Side-chain substitutions in a minibinder against a bacterial HEAT repeat protein

The binder covers a largely helical surface of a bacterial HEAT repeat domain-containing protein, where a patch of nonpolar side chains adjoins lysine-rich loops. The starting design has 64 residues, with an aspartate-rich loop between the first two of its three helices. All structures and outcomes here come from computational prediction, and no binding was measured.

Target sequence: MHFWVVQNKTVPNEILEELTNSDEWRVRHMIASKNKITETIQKKLAIDREVLVRSSIARNKKVKLSVLLLLINDEDEEIRNMAKERIFKGEYNE

Starting binder sequence: QMSIEEMAERFAFALISGDDDDDDDDFAEFKSSMSSESDRQEFIRYLAEKLRKYLIEKFSSASQ

In silico complex, binder last:
Amino acid sequence: MHFWVVQNKTVPNEILEELTNSDEWRVRHMIASKNKITETIQKKLAIDREVLVRSSIARNKKVKLSVLLLLINDEDEEIRNMAKERIFKGEYNE
Amino acid sequence: QMSIEEMAERFAFALISGDDDDDDDDFAEFKSSMSSESDRQEFIRYLAEKLRKYLIEKFSSASQ
């Protein structure tokens, strides 16, 4: 292995933000599943048109309280219940 | 020095591979959705192409 092969394992936030604009839901779902995403990205994906993307945010281990508060009004019952349970248990960040 | 194409490929691979913080059940579910090497390579290629286009646009006005 060359000395320079140590790869940048952290993708810049600007790249993550751009990918949240992808028309392909699997890309947005991948971003929603990442723990190193900002509250801004979490909020954007919490109102995503694809239920699987919003569900990934609701399950995200690093989810912010402000984001869960968006999800308690989600049209999907399972997402609403998950968000309420995590808020009740204090299973969020901040 | 890294080309835009190489940079796009590195970012695409890093995204799919995840980092140390992404070693949990949520990211594992994402990775499992690409059950075959063919599916994985197709997704990587898709990401790299999108990133390459974005980086070209970002740096083609690289008077900055």

Substitutions always refer to the binder. Each candidate is compared with its parent, the best design up to that point.

The Asp26Tyr candidate looks about equal to its parent in predicted binding. In the second helix, the aspartate only grazes target Ser33, Arg59, Asn60 and Lys61, whereas the tyrosine rests against Ser33. Added bulk at this polar site brings no evident benefit, and the parent is retained.

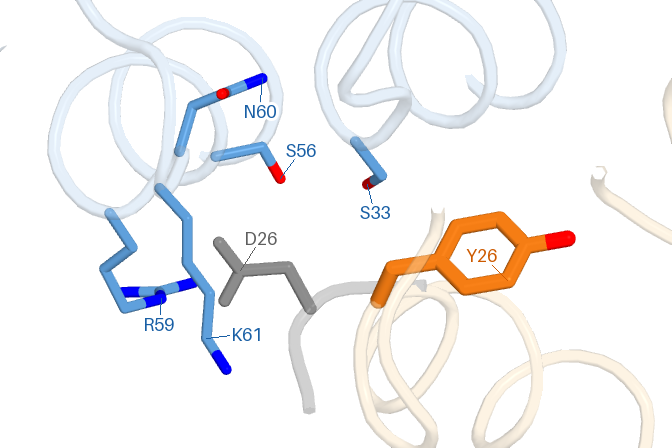
Asp26Tyr near target Ser33, Arg59 and Lys61, with the old side chain in gray, the new one in orange and target residues in blue. These views use one predicted model apiece and draw its polar contacts as dashes; the discussion ignores those that don't recur across predictions.

Relative to the parent, Phe43Leu, Tyr46Phe and Tyr54His together are predicted to disfavor complex formation. All lie in the third helix. Leu43 largely withdraws from target Arg26 and Val27, Phe46 keeps the contacts with target Glu24 and Val27, and His54 holds target Glu18 but loses Ile15. Salt bridges from the binder's loop also disappear. Reduced nonpolar coverage may contribute, but the three effects cannot be separated.

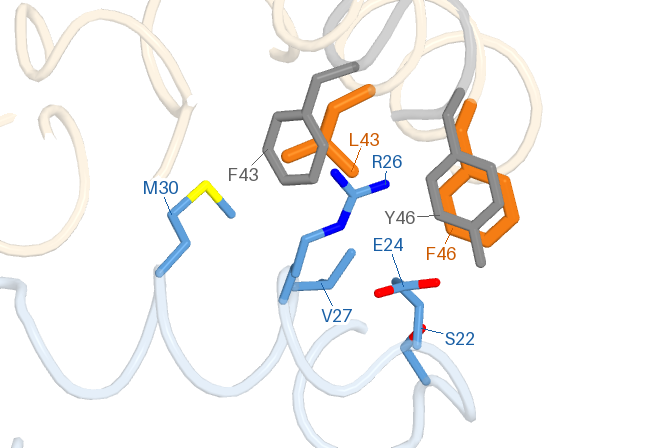
Tyr46Phe and Phe43Leu near target Glu24, Arg26 and Val27.

Under Phe30Val, predicted affinity goes down. The phenylalanine in the second helix lies against target Met30, while the shorter valine contacts His29 instead. Methionine packs well against aromatic rings, so that lost pairing is a plausible cause.

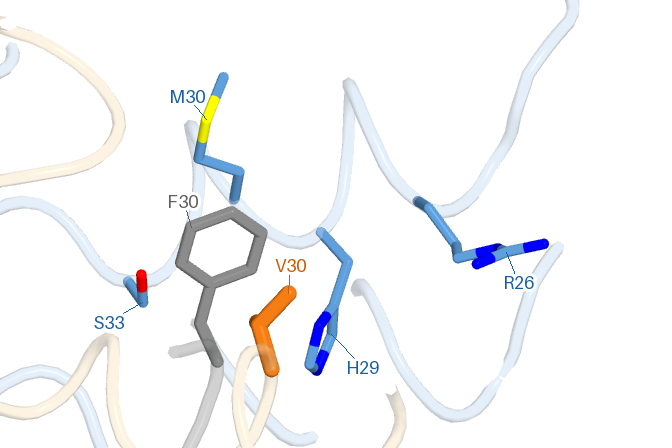
Phe30Val near target His29 and Met30.

With Leu15Arg, Leu47Tyr and Leu55Tyr, predicted binding falls sharply. In the parent, Leu15 of the first helix contacts target Val11, Leu19, Met30 and Lys34. In the third helix, Leu47 meets target Val27 and Met30, and Leu55 skims Ile15. The candidate cannot be placed reliably on the target, so its contacts are unknown. Charge and larger rings probably suit this nonpolar patch poorly, although no single substitution can be blamed.

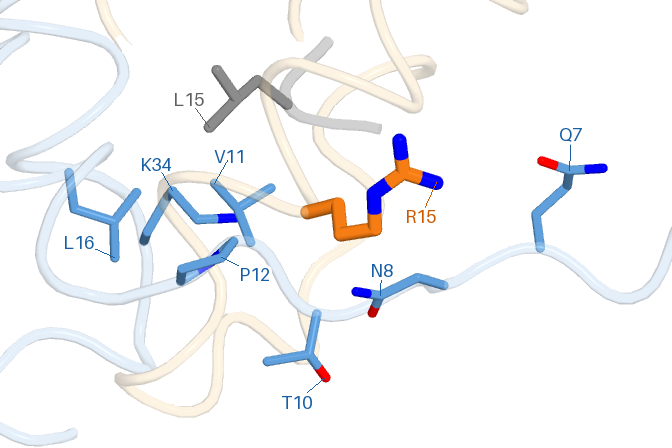
Leu15Arg, with the variant overlaid on the earlier pose, near target Val11, Leu16 and Lys34.

The Phe30Leu candidate looks like a step backward in modelled binding. Leucine gives up the contact with target Met30 and only brushes Arg26 and His29. As with valine, nonpolar character appears insufficient without the reach of the ring.

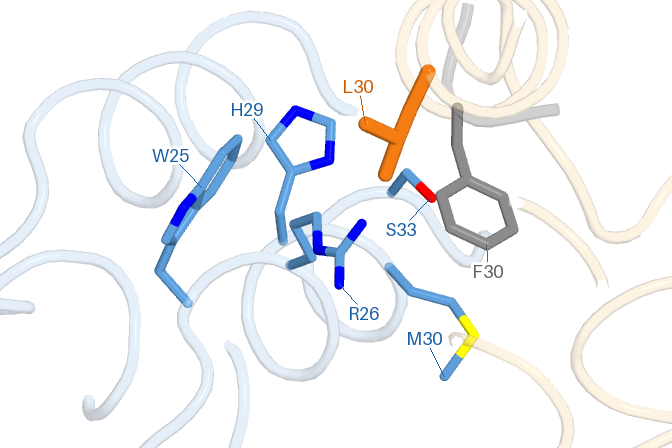
Phe30Leu near target Arg26, His29 and Met30.

Relative to the parent, Asp26Asn is predicted to favor complex formation strongly. Where aspartate made only glancing contacts, asparagine sits against target Ser33 and hydrogen-bonds to Arg59 and the backbone of Ser56. Binder Asp21 also gains interactions with target Lys61 and Lys62. Unlike a carboxylate, the amide can donate as well as accept hydrogen bonds, which probably explains its fit. Tyrosine also removed the charge, without this benefit. This candidate becomes the parent.

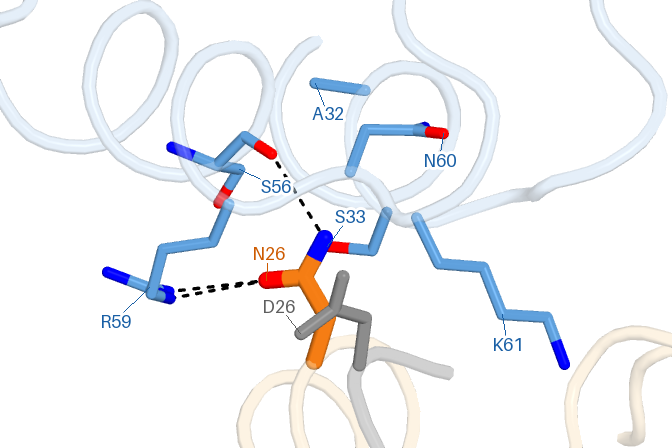
Asp26Asn near target Ser33, Ser56 and Arg59.

Under Met34Phe, predicted affinity goes up. Both side chains, in the loop after the second helix, make only marginal contact with target Arg26, so direct packing does not explain the gain. A new salt bridge from binder Asp39 to that arginine suggests an indirect effect. Phe34 is carried forward.

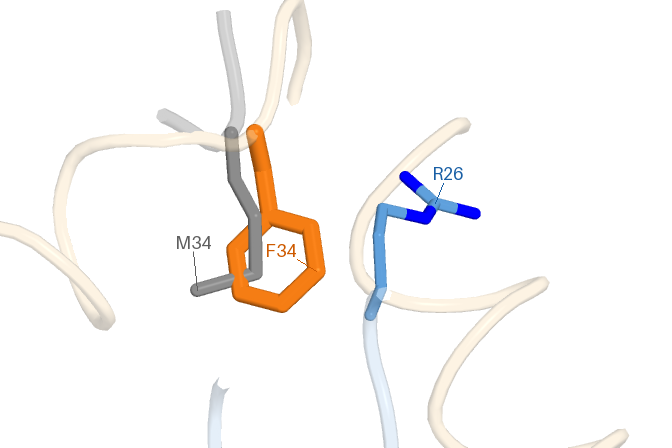
Met34Phe near target Arg26.

With Ala14Ile, predicted binding stays about the same. This first-helix position keeps its contact with target Lys9 and adds Val11, while other residues of the binder reach target Val6. The extra packing yields no clear advantage, and Ala14 stays.

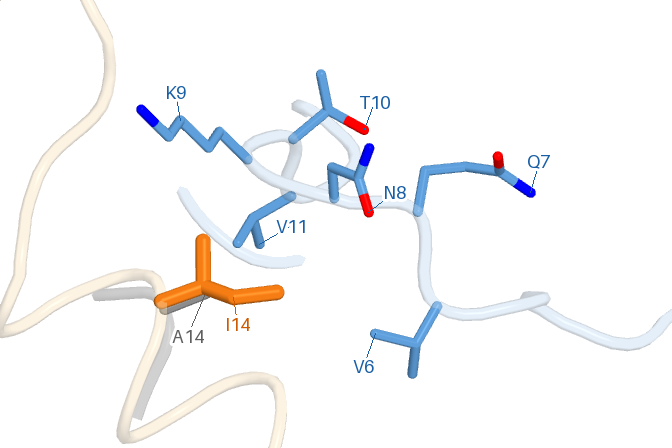
Ala14Ile near target Val6, Lys9 and Val11.

The candidate combining Phe11Val, Asp19Gln and Asp39Trp looks like a large step backward in predicted binding. Val11 in the binder's first helix keeps target Val11 and gains Ile15, but loses the ring's contacts with Trp4 and Pro12. Gln19 in the loop gives up a salt bridge to target Lys34, and Trp39 in the third helix replaces one to target Arg26 with packing. Both the smaller side chain and the lost charges may contribute.

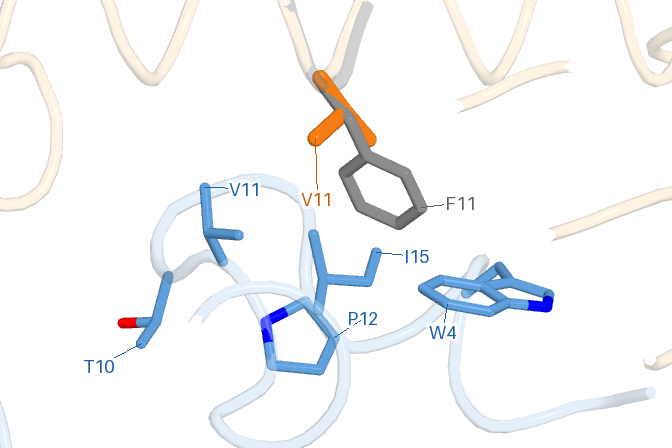
Phe11Val near target Trp4, Val11, Pro12 and Ile15.

Relative to the parent, Leu15Trp is predicted to disfavor complex formation strongly. Tryptophan keeps target Val11 and Met30 and adds Leu16 and Leu19, but loses Lys34, and the binder shifts on the surface. Binder Phe11 leaves target Pro12, and binder Asp19 loses its salt bridge. The indole is probably too large to fit without displacing its neighbors.

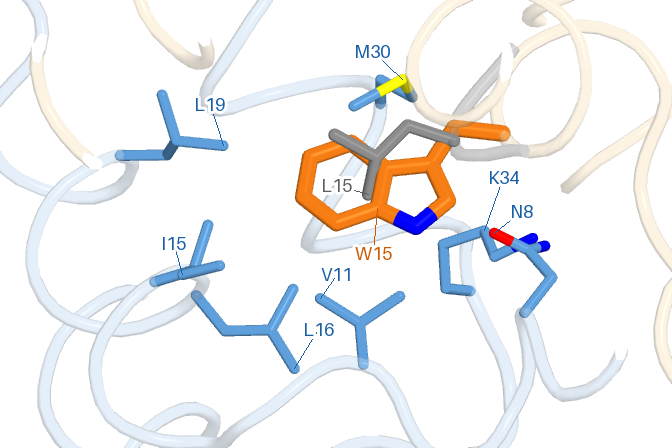
Leu15Trp near target Val11, Leu16, Leu19, Met30 and Lys34.

Under Ile16Val, Ser33Thr and Leu51Ile together, predicted affinity rises. Binder position 16 remains at the fringe of target Met30, and Thr33 comes just within reach of target Arg26 and His29. In the third helix, Ile51 contacts target Ile15 as well as Leu19, which the parent's leucine already met, and binder Leu47 regains target Val27. Better nonpolar packing is plausible, though no substitution is tested alone. All three enter the parent.

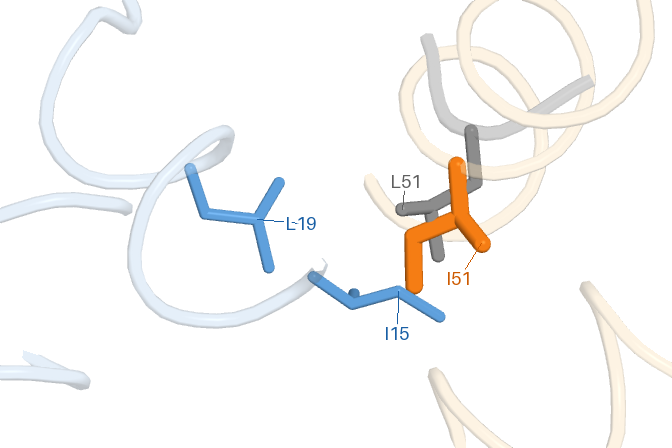
Leu51Ile near target Ile15 and Leu19.

With Asn26Tyr, Phe30Tyr and Phe59Asn, predicted binding drops steeply. Tyr26 lies against target Arg59 but lacks the asparagine's hydrogen bonds. Tyr30 retains target His29 and Met30 and adds Ser33, while Asn59, late in the third helix, loosens the contact with target Met1. The binder's loop also loses bonds to target Lys61. Given the earlier results at binder position 26, losing the amide is a likely contributor.

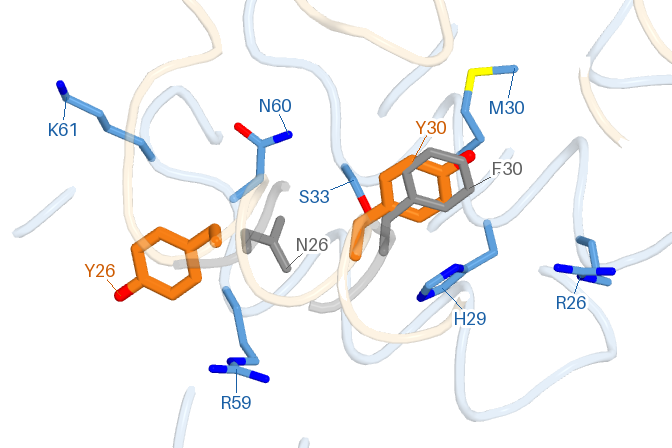
Asn26Tyr and Phe30Tyr near target His29, Met30, Ser33 and Arg59.

The Asp19Glu candidate looks level with its parent in modelled binding. In this parent the aspartate only skirts target Lys34 and Lys36, and the longer glutamate reaches Lys9. Gains and losses elsewhere may offset one another. Asp19 is retained.

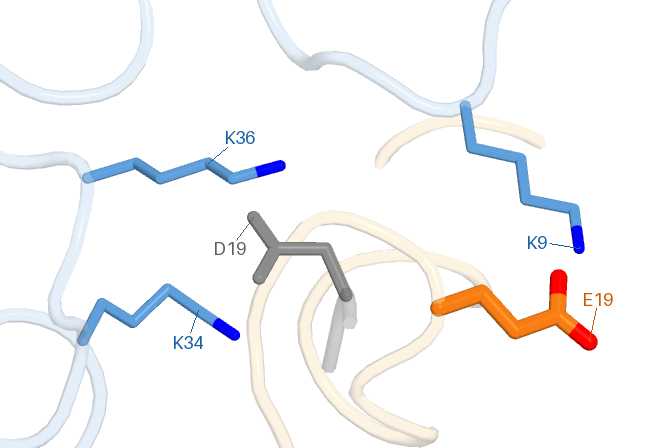
Asp19Glu near target Lys9, Lys34 and Lys36.

Relative to the parent, Asp24Glu, Tyr46Leu and Leu47Arg are predicted to disfavor complex formation markedly. Glu24 in the binder's loop loses the hydrogen bond to target Asn35 and the contact with Lys61, and Leu46 no longer holds target Glu24 or Val27. Arg47 replaces a leucine seated on target Leu19, Val27 and Met30 with a positive charge near target Arg26. The binder shifts, and repulsion and lost packing could both be responsible.

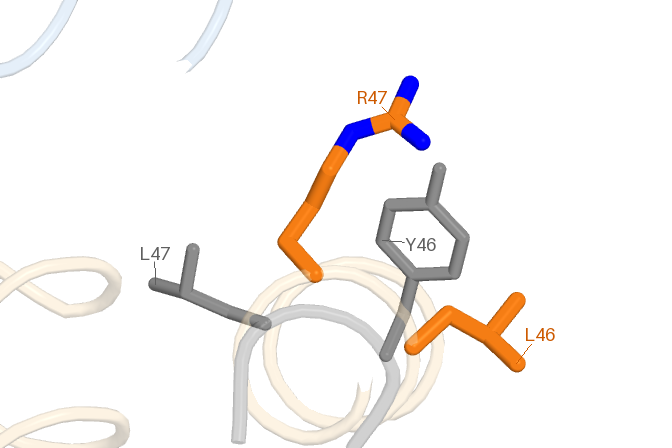
Leu47Arg and Tyr46Leu, with the old binder overlaid on the new pose and no target residue near enough to be drawn.

Under Phe59Ala, predicted affinity holds steady. Alanine drops the ring's contact with target Met1, which suggests that this peripheral interaction contributes little. The parent keeps Phe59.

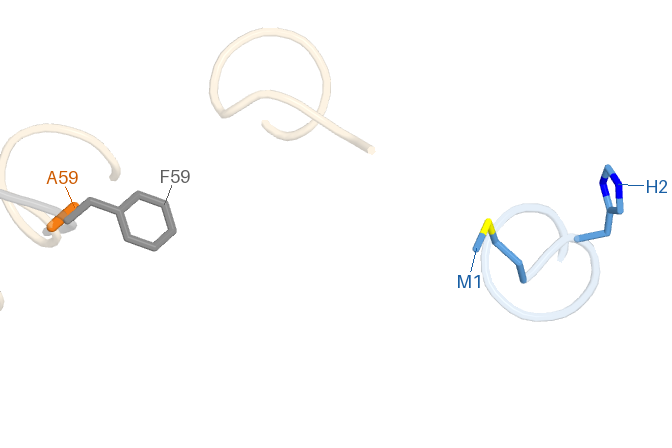
Phe59Ala near target Met1 and His2.

With Asp24Gln, Phe34Gln and Phe43Met, predicted binding declines greatly. Neither glutamine keeps a stable contact, so the links from binder position 24 to target Asn35 and Lys61, and from binder position 34 to target Arg26, are lost. Met43 retains target Arg26 and Val27 but not Met30. The individual contributions are unresolved, and the parent stands.

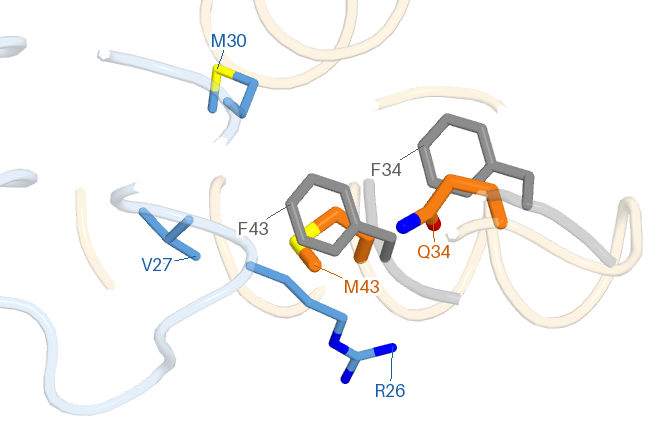
Phe43Met and Phe34Gln near target Arg26, Val27 and Met30.

The best design overall carries Ile16Val, Asp26Asn, Ser33Thr, Met34Phe and Leu51Ile, and is predicted to bind far better than the starting design.

Final binder sequence: QMSIEEMAERFAFALVSGDDDDDDDNFAEFKSTFSSESDRQEFIRYLAEKIRKYLIEKFSSASQ

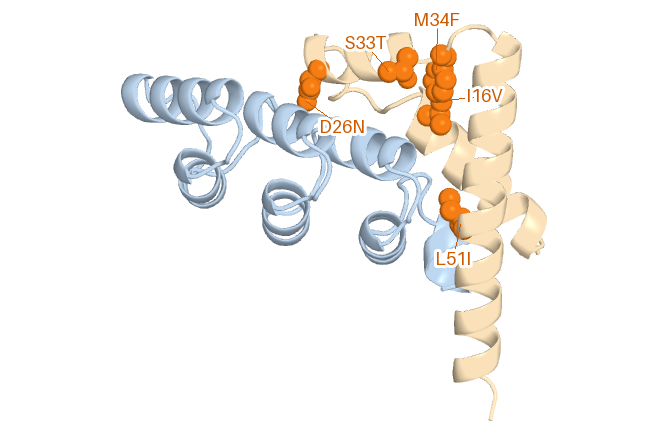
The final complex, with the target in pale blue, the binder in pale orange and side chains that differ from the start as orange spheres.

The predictions favor a binder that covers target Val11, Ile15, Leu19, Val27 and Met30 with closely fitted nonpolar side chains. Single substitutions support leucine at binder position 15, phenylalanine at 30 against target Met30, and phenylalanine at 34 near target Arg26. Binder Phe11, Phe43, Tyr46, Leu47, Ile51 and Tyr54 extend this surface, although their support comes only from combined substitutions and modelled contacts.

At the polar edge, the predictions favor asparagine at binder position 26, hydrogen-bonded to target Ser56 and Arg59. The binder's aspartates at 21 to 24 engage target Lys34, Asn35 and Lys61, and its Glu29 and Asp39 pair with target Arg59 and Arg26, respectively. Binder positions 14, 19 and 59 tolerate the single changes tried. The predictions argue against tryptophan at binder position 15 and smaller aliphatic residues at 30 and, less directly, against arginine at 15 or 47 and longer side chains at 24.